# Side-chain swaps in a minibinder against a Bacteroides trypsin-like peptidase domain

The target was a trypsin-like peptidase domain-containing protein from Bacteroides, possibly just one domain of it.

Target sequence: MKQYIYPILNRNYTDGSGLFIGNLFITAGHVIDEAQEPYIICNGASISLAKDNAILFYNHNTADGYDIAVYQIDGVESELYLSDRQPTVSMELVSASYKTTALGKELLVCNVTIREEIEGNYFYADTNVILTPGSSGSPIMKDNRVYGILCRGDKGTSLCAFLSSIAILKIL

Starting binder, 84 residues: SELDEMIDRIIARQQRRYGVRLPDSAVRFLRLILRRRREQRGASEEELAEVVRDVAEAYREVRGRRGAFRAFLKERLDLLMEPL

Co-folded model of the target and the binder:
């Protein structure tokens, strides 16, 4: 559901995305660390994503660490939900991330194919377009079921890594 | 394929050069990354060898420890991928 995916706005022009699960806004921790004065516009109101406002914040760069920021934001009740099951290599999934274009912030939707499960909190996948810095925080999903959030990529190729919904559920 | 054979030769050469035998899971990751860098970025054989060298060096630092490949992934995720 694209109505629950938001561009993360800031003063230093970095791109980033996040999503609502229920009333929790979720994005990658490094997106928050890299953004100067991050915020979203939700129901016409500006909502600060300052790190001190997060109920959970981690920016770890290890496979058994977390790269995630979570905020409780009242007044939103998202239909998106975190999967309690891992995705499989046969699933056809999508990811959606906001990008800055000449027309403003536009949602880019791409196809995701699972390639390899990682022993830690992440899994590897290919995208049908090459994703660039600023794509992080985006969900990997089918229908309303979210399997993870985008965190890392191999520069200039289609290979990327997602923080799994199973890992996220363990810390919520 | 011809690319798979080149990748395997690069991996074997770097393993011999650094006196390491990479675990199968590390070789699988290398095949994922090297194939895409060659096909999608036009990486040279030297550039592919540099990737394998960096992984072999990182692994050599941790081999002999319990869970050496898990320790490698735990400490070196940034070696393979960048924040998006």
């Amino acid at each position: 559901m694209k109505q629950y995916i938001y561009p993360i706005l800031n003063r230093n022009y970095t791109d980033g995305s996040g999503l609502f699960i229920g009333n929790l806004f979720i994005t990658a921790g490094h997106v928050i660390d890299e953004a100067q004065e991050p915020y979203i516009i939700c129901n016409g109101a500006s909502i600060s994503l300052a790190k001190d406002n997060a109920i959970l914040f981690y920016n770890h760069n290890t496979a058994d660490g977390y790269d995630i920021a979570v905020y409780q934001i009242d007044g939103v009740e998202s239909e998106l939900y975190l999967s309690d099951r891992q995705p499989t290599v046969s699933m056809e999934l999508v990811s959606a991330s906001y990008k800055t274009t000449a027309l403003g912030k536009e949602l880019l939707v791409c196809n995701v194919t699972i390639r390899e499960e990682i022993e830690g909190n992440y899994f590897y996948a290919d995208t049908n377009v090459i994703l660039t810095p600023g794509s992080s925080g985006s969900p990997i999903m089918k229908d309303n079921r979210v399997y993870g959030i985008l965190c890392r990529g191999d520069k200039g190729t289609s290979l990327c890594a997602f923080l799994s919904s199973i890992a996220i559920l363990k810390i919520l | 394929s011809e690319l798979d054979e080149m990748i395997d030769r690069i991996i074997a050469r770097q393993q011999r050069r650094y006196g390491v035998r990479l675990p199968d899971s590390a070789v699988r990751f290398l095949r994922l990354i090297l194939r895409r860098r060659r096909e999608q970025r036009g990486a040279s054989e030297e550039e592919l060898a540099e990737v394998v060298r960096d992984v072999a060096e990182a692994y050599r630092e941790v081999r002999g420890r319990r869970g050496a490949f898990r320790a490698f992934l735990k400490e070196r995720l940034d070696l393979l991928m960048e924040p998006l």

The site covered the target's Leu150–Ala161 stretch, the Leu131–Ser136 loop, and nearby residues including His30, Tyr124 and Asp126. The binder met it with helix 2, helix 4 and its C-terminal tail.

All complexes were modelled, and all outcomes were predicted from them rather than measured. Each round altered the parent sequence, meaning the best binder up to that point.

## Round 1: Ile33→Leu, Gln40→Lys, Glu82→Arg

Versus the parent sequence, this variant was predicted to be the weaker binder. On helix 2, Leu33 still touched the target's Asp154 and Leu159, but Lys40 lost the glutamine's hydrogen bonds to target Ser158. In the tail, Arg82 kept its backbone bond to target Gly153 and reached Pro133. The lost hydrogen bonds were a plausible cause, so the swaps' failure may have centred on position 40.

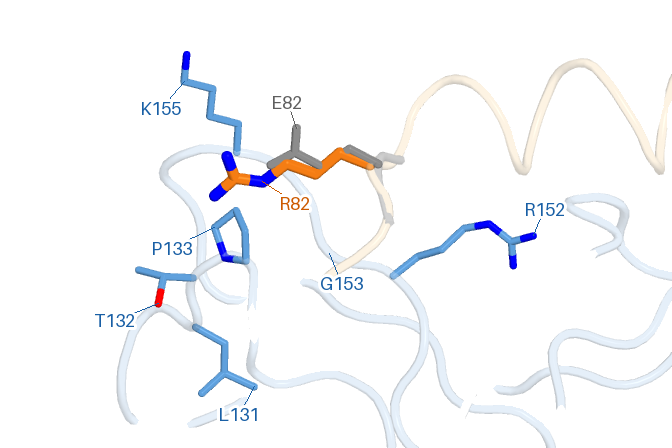
Glu82→Arg near target Pro133, Gly153 and Lys155, with the old side chain gray, the new one orange and target residues blue. Only one of the repeated predictions is pictured each time, with dashes for its possible hydrogen bonds; the text goes by what most predictions agree on, which may be fewer bonds.

## Round 2: Arg36→Thr, Arg37→Val, Leu77→Phe

Here the predicted bond with the target was far weaker than in the parent sequence, and no reliable placement emerged. Helix 2's Arg36 and Arg37 had formed salt bridges with the target's Asp126 and Asp154, which short, neutral side chains could not reproduce. On helix 4, Leu77 had rested against target Asn61, Thr62 and Arg152. Blame could not be divided among the swaps.

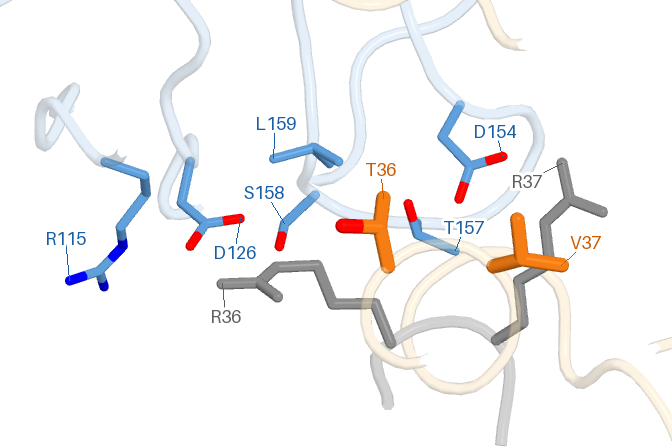
Arg36→Thr and Arg37→Val, overlaid on the parent's pose, near target Asp126, Asp154 and Leu159.

## Round 3: Gln40→Asn, Met81→Asp, Pro83→Ser

Following these swaps, the binder was expected to hold the target far less tightly. The tail's Met81 had nestled among target residues including Tyr124, Leu159 and Ala161. Asp81 traded that packing for hydrogen bonds to the target backbone and brought a negative charge near target Asp154, probably a costly exchange. Asn40 also lost the bonds to target Ser158, and Ser83 lost contact with target Arg152.

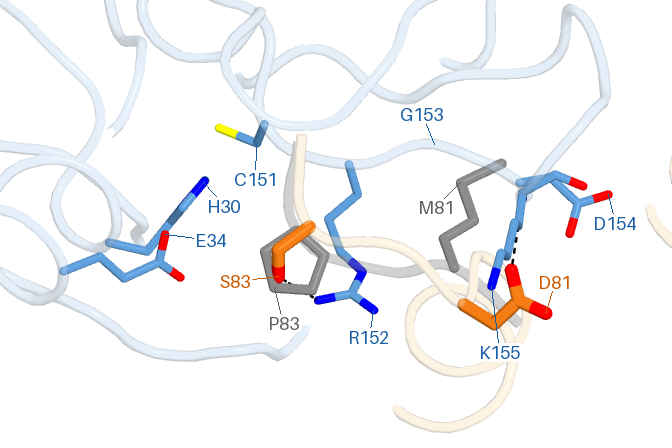
Met81→Asp and Pro83→Ser near target His30, Arg152 and Asp154.

## Round 4: Leu84→Ile

Relative to the parent sequence, this swap made the predicted interaction neither stronger nor weaker, and it was not kept. The terminal isoleucine lost contact with target Leu131, Thr132 and Pro133, but retained packing against Leu150 and backbone bonds to Gly134–Ser136 and Cys151. Those surviving contacts apparently sufficed.

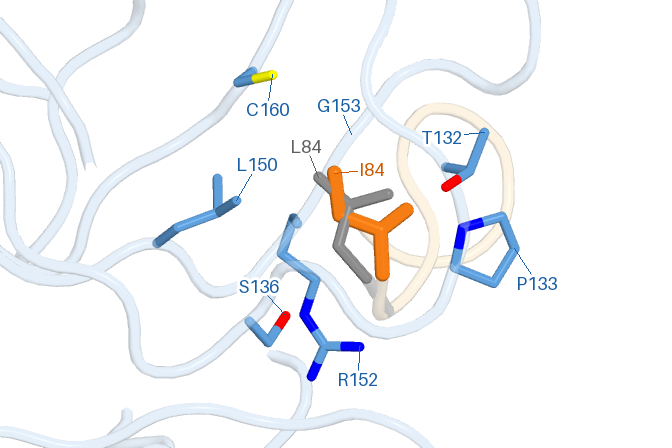
Leu84→Ile near target Pro133, Ser136 and Leu150.

## Round 5: Arg70→Tyr, Leu73→Met, Leu77→Asn

This helix 4 variant was predicted to be about as good a binder as the parent sequence, which stayed in place. Tyr70 exchanged a salt bridge with target Glu119 for contact with Asp64. Met73 settled against target Ala63, while Asn77 only grazed the leucine's former partners. Either gains offset losses or these contacts mattered little.

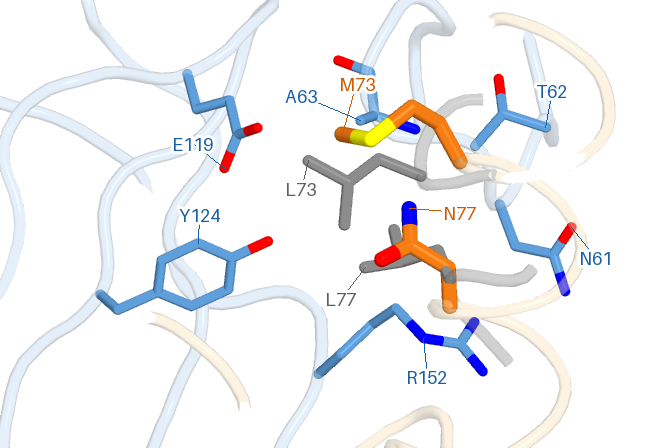
Leu77→Asn and Leu73→Met near target Asn61, Ala63 and Arg152.

## Round 6: Arg37→Glu

With this swap, the modelled bond with the target was far weaker than in the parent sequence. The arginine had lain against target Asp154 and paired with its charge. Glutamate presumably turned attraction into repulsion, and this change alone left the binder without a dependable docking position.

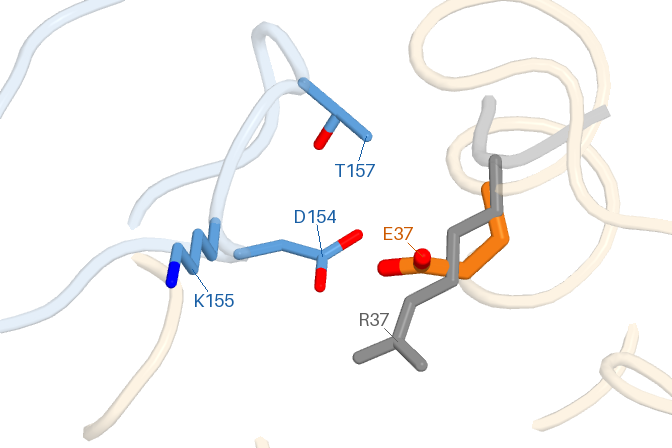
Arg37→Glu, overlaid on the parent's pose, near target Asp154, Lys155 and Thr157.

## Round 7: Gln40→His, Arg41→Asp, Leu77→Phe

After these swaps, the binder was expected to grip far less tightly, and its position became uncertain. Helix 2's Arg41 had formed a salt bridge with target Asp154, which an aspartate would likely repel. Replacing Gln40, the partner of target Ser158, or enlarging Leu77 could also have contributed.

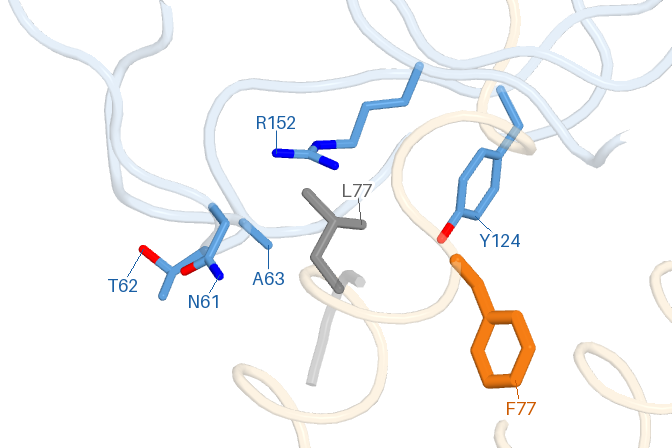
Leu77→Phe, overlaid on the parent's pose, near target Asn61, Thr62 and Arg152.

## Round 8: Ser1→Asp

Relative to the parent sequence, this swap made the predicted interaction stronger, and the variant became the new parent. Neither N-terminal residue touched the target consistently, so contacts did not explain the gain.

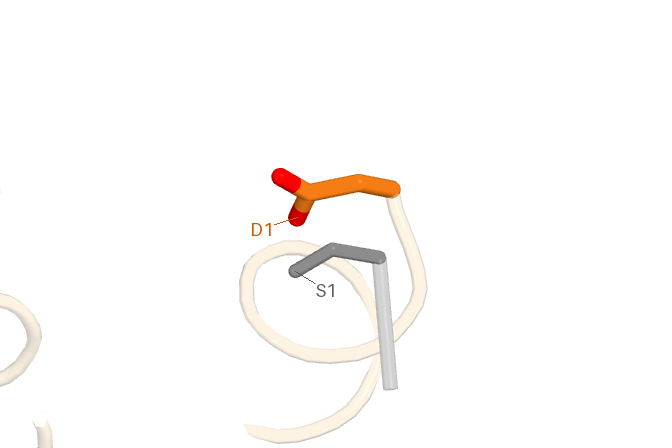
Ser1→Asp, with no target residue close enough to draw.

## Round 9: Ser25→Pro, Phe29→Asp, Arg76→Gln

Versus the parent sequence, this variant was probably a far weaker binder, according to the prediction. Helix 2's Phe29 had rested on target Tyr124. Asp29 still touched it and added a hydrogen bond, but a small charged group was likely a poor substitute for an aromatic ring. Pro25 and Gln76 lost faint contacts with target Glu119 and Tyr124, respectively, and may have shared the blame.

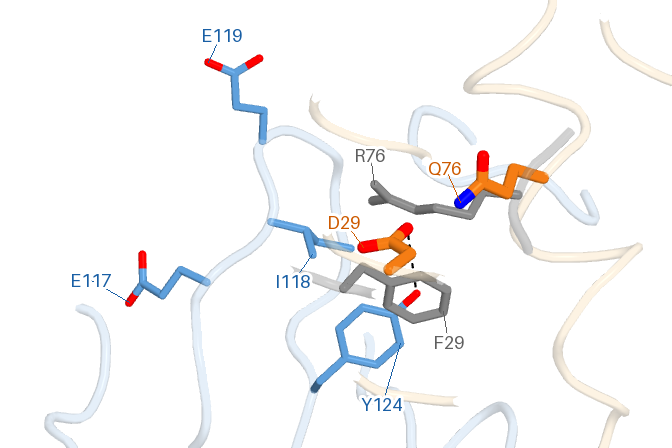
Phe29→Asp and Arg76→Gln near target Glu119 and Tyr124.

## Round 10: Arg37→Ile, Glu82→Asp, Leu84→Ile

The computed bond with the target was far weaker than in the parent sequence, with no trustworthy pose. Ile84 had been tolerated alone, and Asp82 preserved the charge of a residue that had bonded to target Gly153 through its backbone. Suspicion therefore fell on Ile37, which could not form the salt bridge with target Asp154.

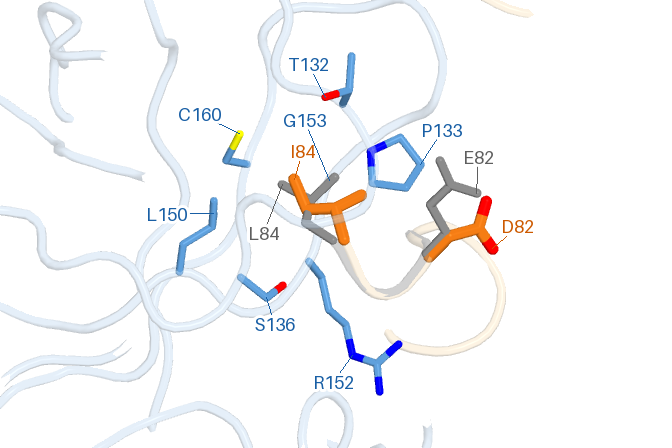
Leu84→Ile and Glu82→Asp near target Pro133, Leu150 and Gly153.

## Round 11: Arg66→Glu, Arg76→Met, Glu82→Tyr

Following these swaps, the binder was predicted to hold the target more tightly, and all three were carried forward. Tyr82 preserved the backbone bond to target Gly153 and contact with Lys155, while adding packing against Pro133 and Gly153. The ring may have helped, but it was not tested alone. Glu66 lay in a loop without lasting target contact, and Met76 merely brushed target Tyr124, as the arginine had.

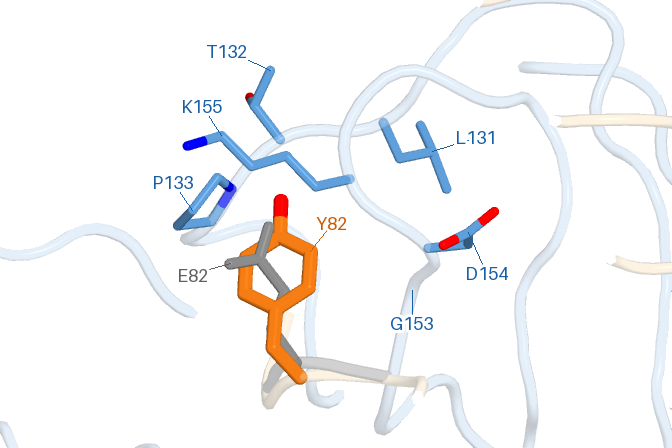
Glu82→Tyr near target Pro133, Gly153 and Lys155.

## Round 12: Met81→Leu

This swap left the predicted interaction about as strong as that of the parent sequence, so methionine stayed. Leucine kept contact with target Tyr124 and Arg152–Asp154 but no longer reached Leu159–Ala161. Together with round 3, this suggested that hydrophobic character mattered more than reach.

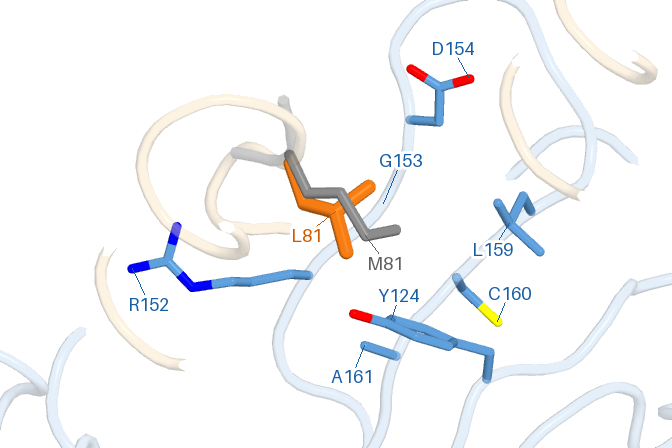
Met81→Leu near target Tyr124, Arg152 and Leu159.

## Round 13: Ala71→Leu, Tyr82→Ile, Pro83→Phe

Versus the parent sequence, this variant was predicted to be the stronger binder, and it became the parent. Pro83 had by then touched only target His30, whereas Phe83 also reached His60 and Arg152, side chains that can pair well with an aromatic ring. Ile82 lost contact with target Pro133 but kept the backbone bond to Gly153. Position 71, on helix 4, made no persistent target contact before or after. The phenylalanine was a plausible but unproven source of the gain.

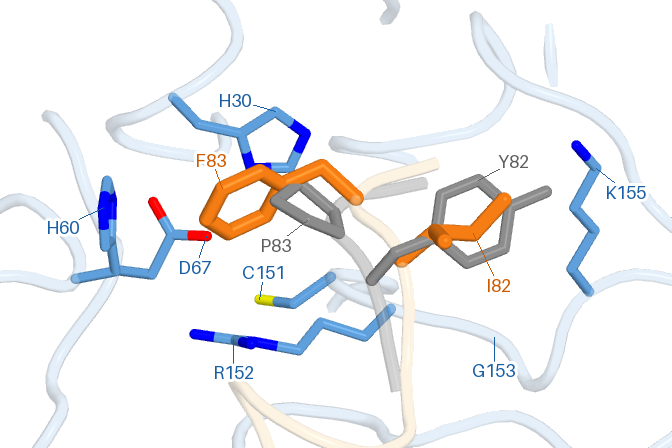
Tyr82→Ile and Pro83→Phe near target His30, His60 and Arg152.

## Round 14: Arg36→His, Arg41→Ile, Phe69→Arg

The predicted bond with the target was about as strong as in the parent sequence, which was retained. His36 replaced the salt bridge to target Asp126 with a hydrogen bond, kept its packing, and removed a like-charge approach to target Arg115. Ile41 gave up its links to target Asp154, Lys155 and Thr157, touching only Gly156. On helix 4, Arg69 skimmed target Glu119, as the phenylalanine had. Arginines 36 and 41 thus appeared replaceable in this combination.

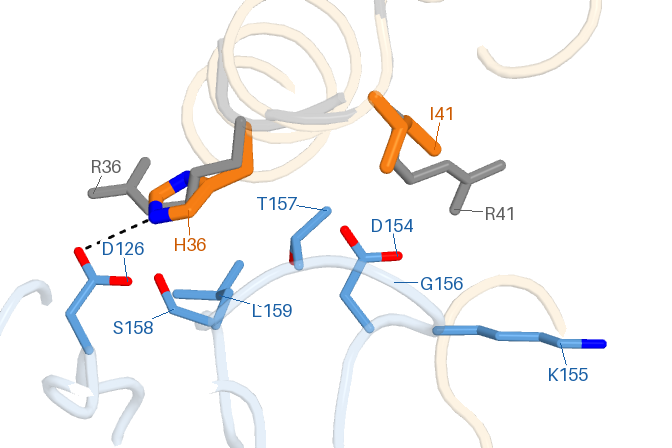
Arg36→His and Arg41→Ile near target Asp126, Asp154 and Gly156.

## Round 15: Gln40→Asn

Following this swap, the binder was expected to hold the target less tightly, so glutamine stayed. Asparagine still touched target Thr157 and bonded to the Ser158 backbone, but lost the bond to the serine's side chain. Being one carbon shorter, it probably could not reach both.

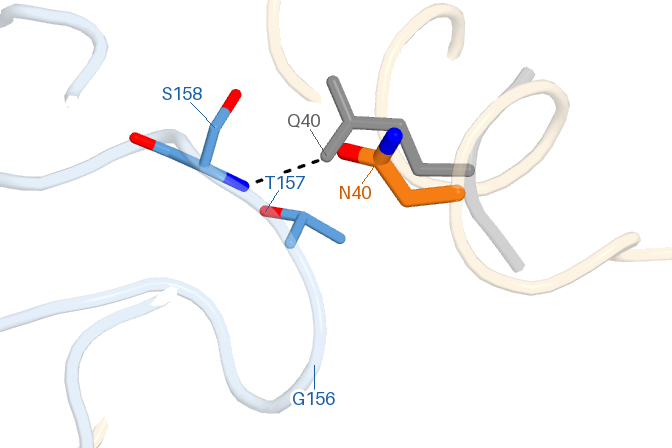
Gln40→Asn near target Gly156, Thr157 and Ser158.

## The resulting binder

The best design came from round 13 and carried Ser1→Asp, Arg66→Glu, Ala71→Leu, Arg76→Met, Glu82→Ile and Pro83→Phe. It had a confidently modelled interface and was predicted to bind far better than the starting design.

Final sequence: DELDEMIDRIIARQQRRYGVRLPDSAVRFLRLILRRRREQRGASEEELAEVVRDVAEAYREVRGREGAFRLFLKEMLDLLMIFL

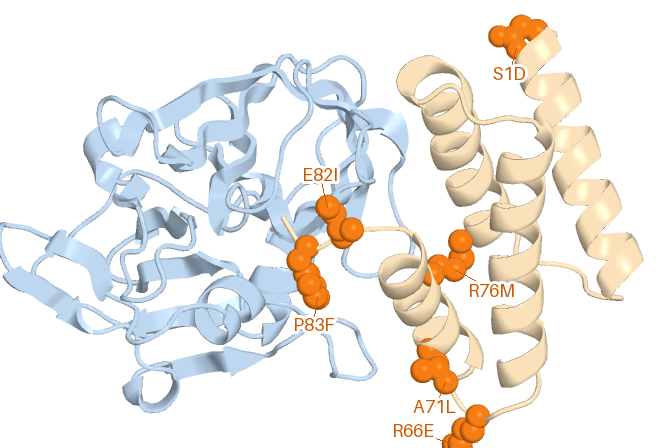
The whole final complex, with the target pale blue, the binder pale orange and side chains differing from the start as orange spheres.

## What this target wants from a binder

On helix 2, the predictions favored Arg37 facing target Asp154 and Gln40 reaching target Ser158. Every variant that replaced either fared worse. Phe29 against target Tyr124 also looked worth keeping, while positions 36 and 41 were more forgiving, as was helix 4 in round 5.

In the tail, the predictions favored methionine or leucine at 81 and leucine or isoleucine at 84, with backbone bonds from 82 and 84 into the target. The improved combinations placed a bulky, uncharged residue at 82 and, in the best design, an aromatic ring at 83.

The predictions argued against acidic side chains near target Asp154, most clearly at binder position 37 and probably at 41 and 81. They also discouraged shortening Gln40 or trading hydrophobic packing at 29 or 81 for a charge.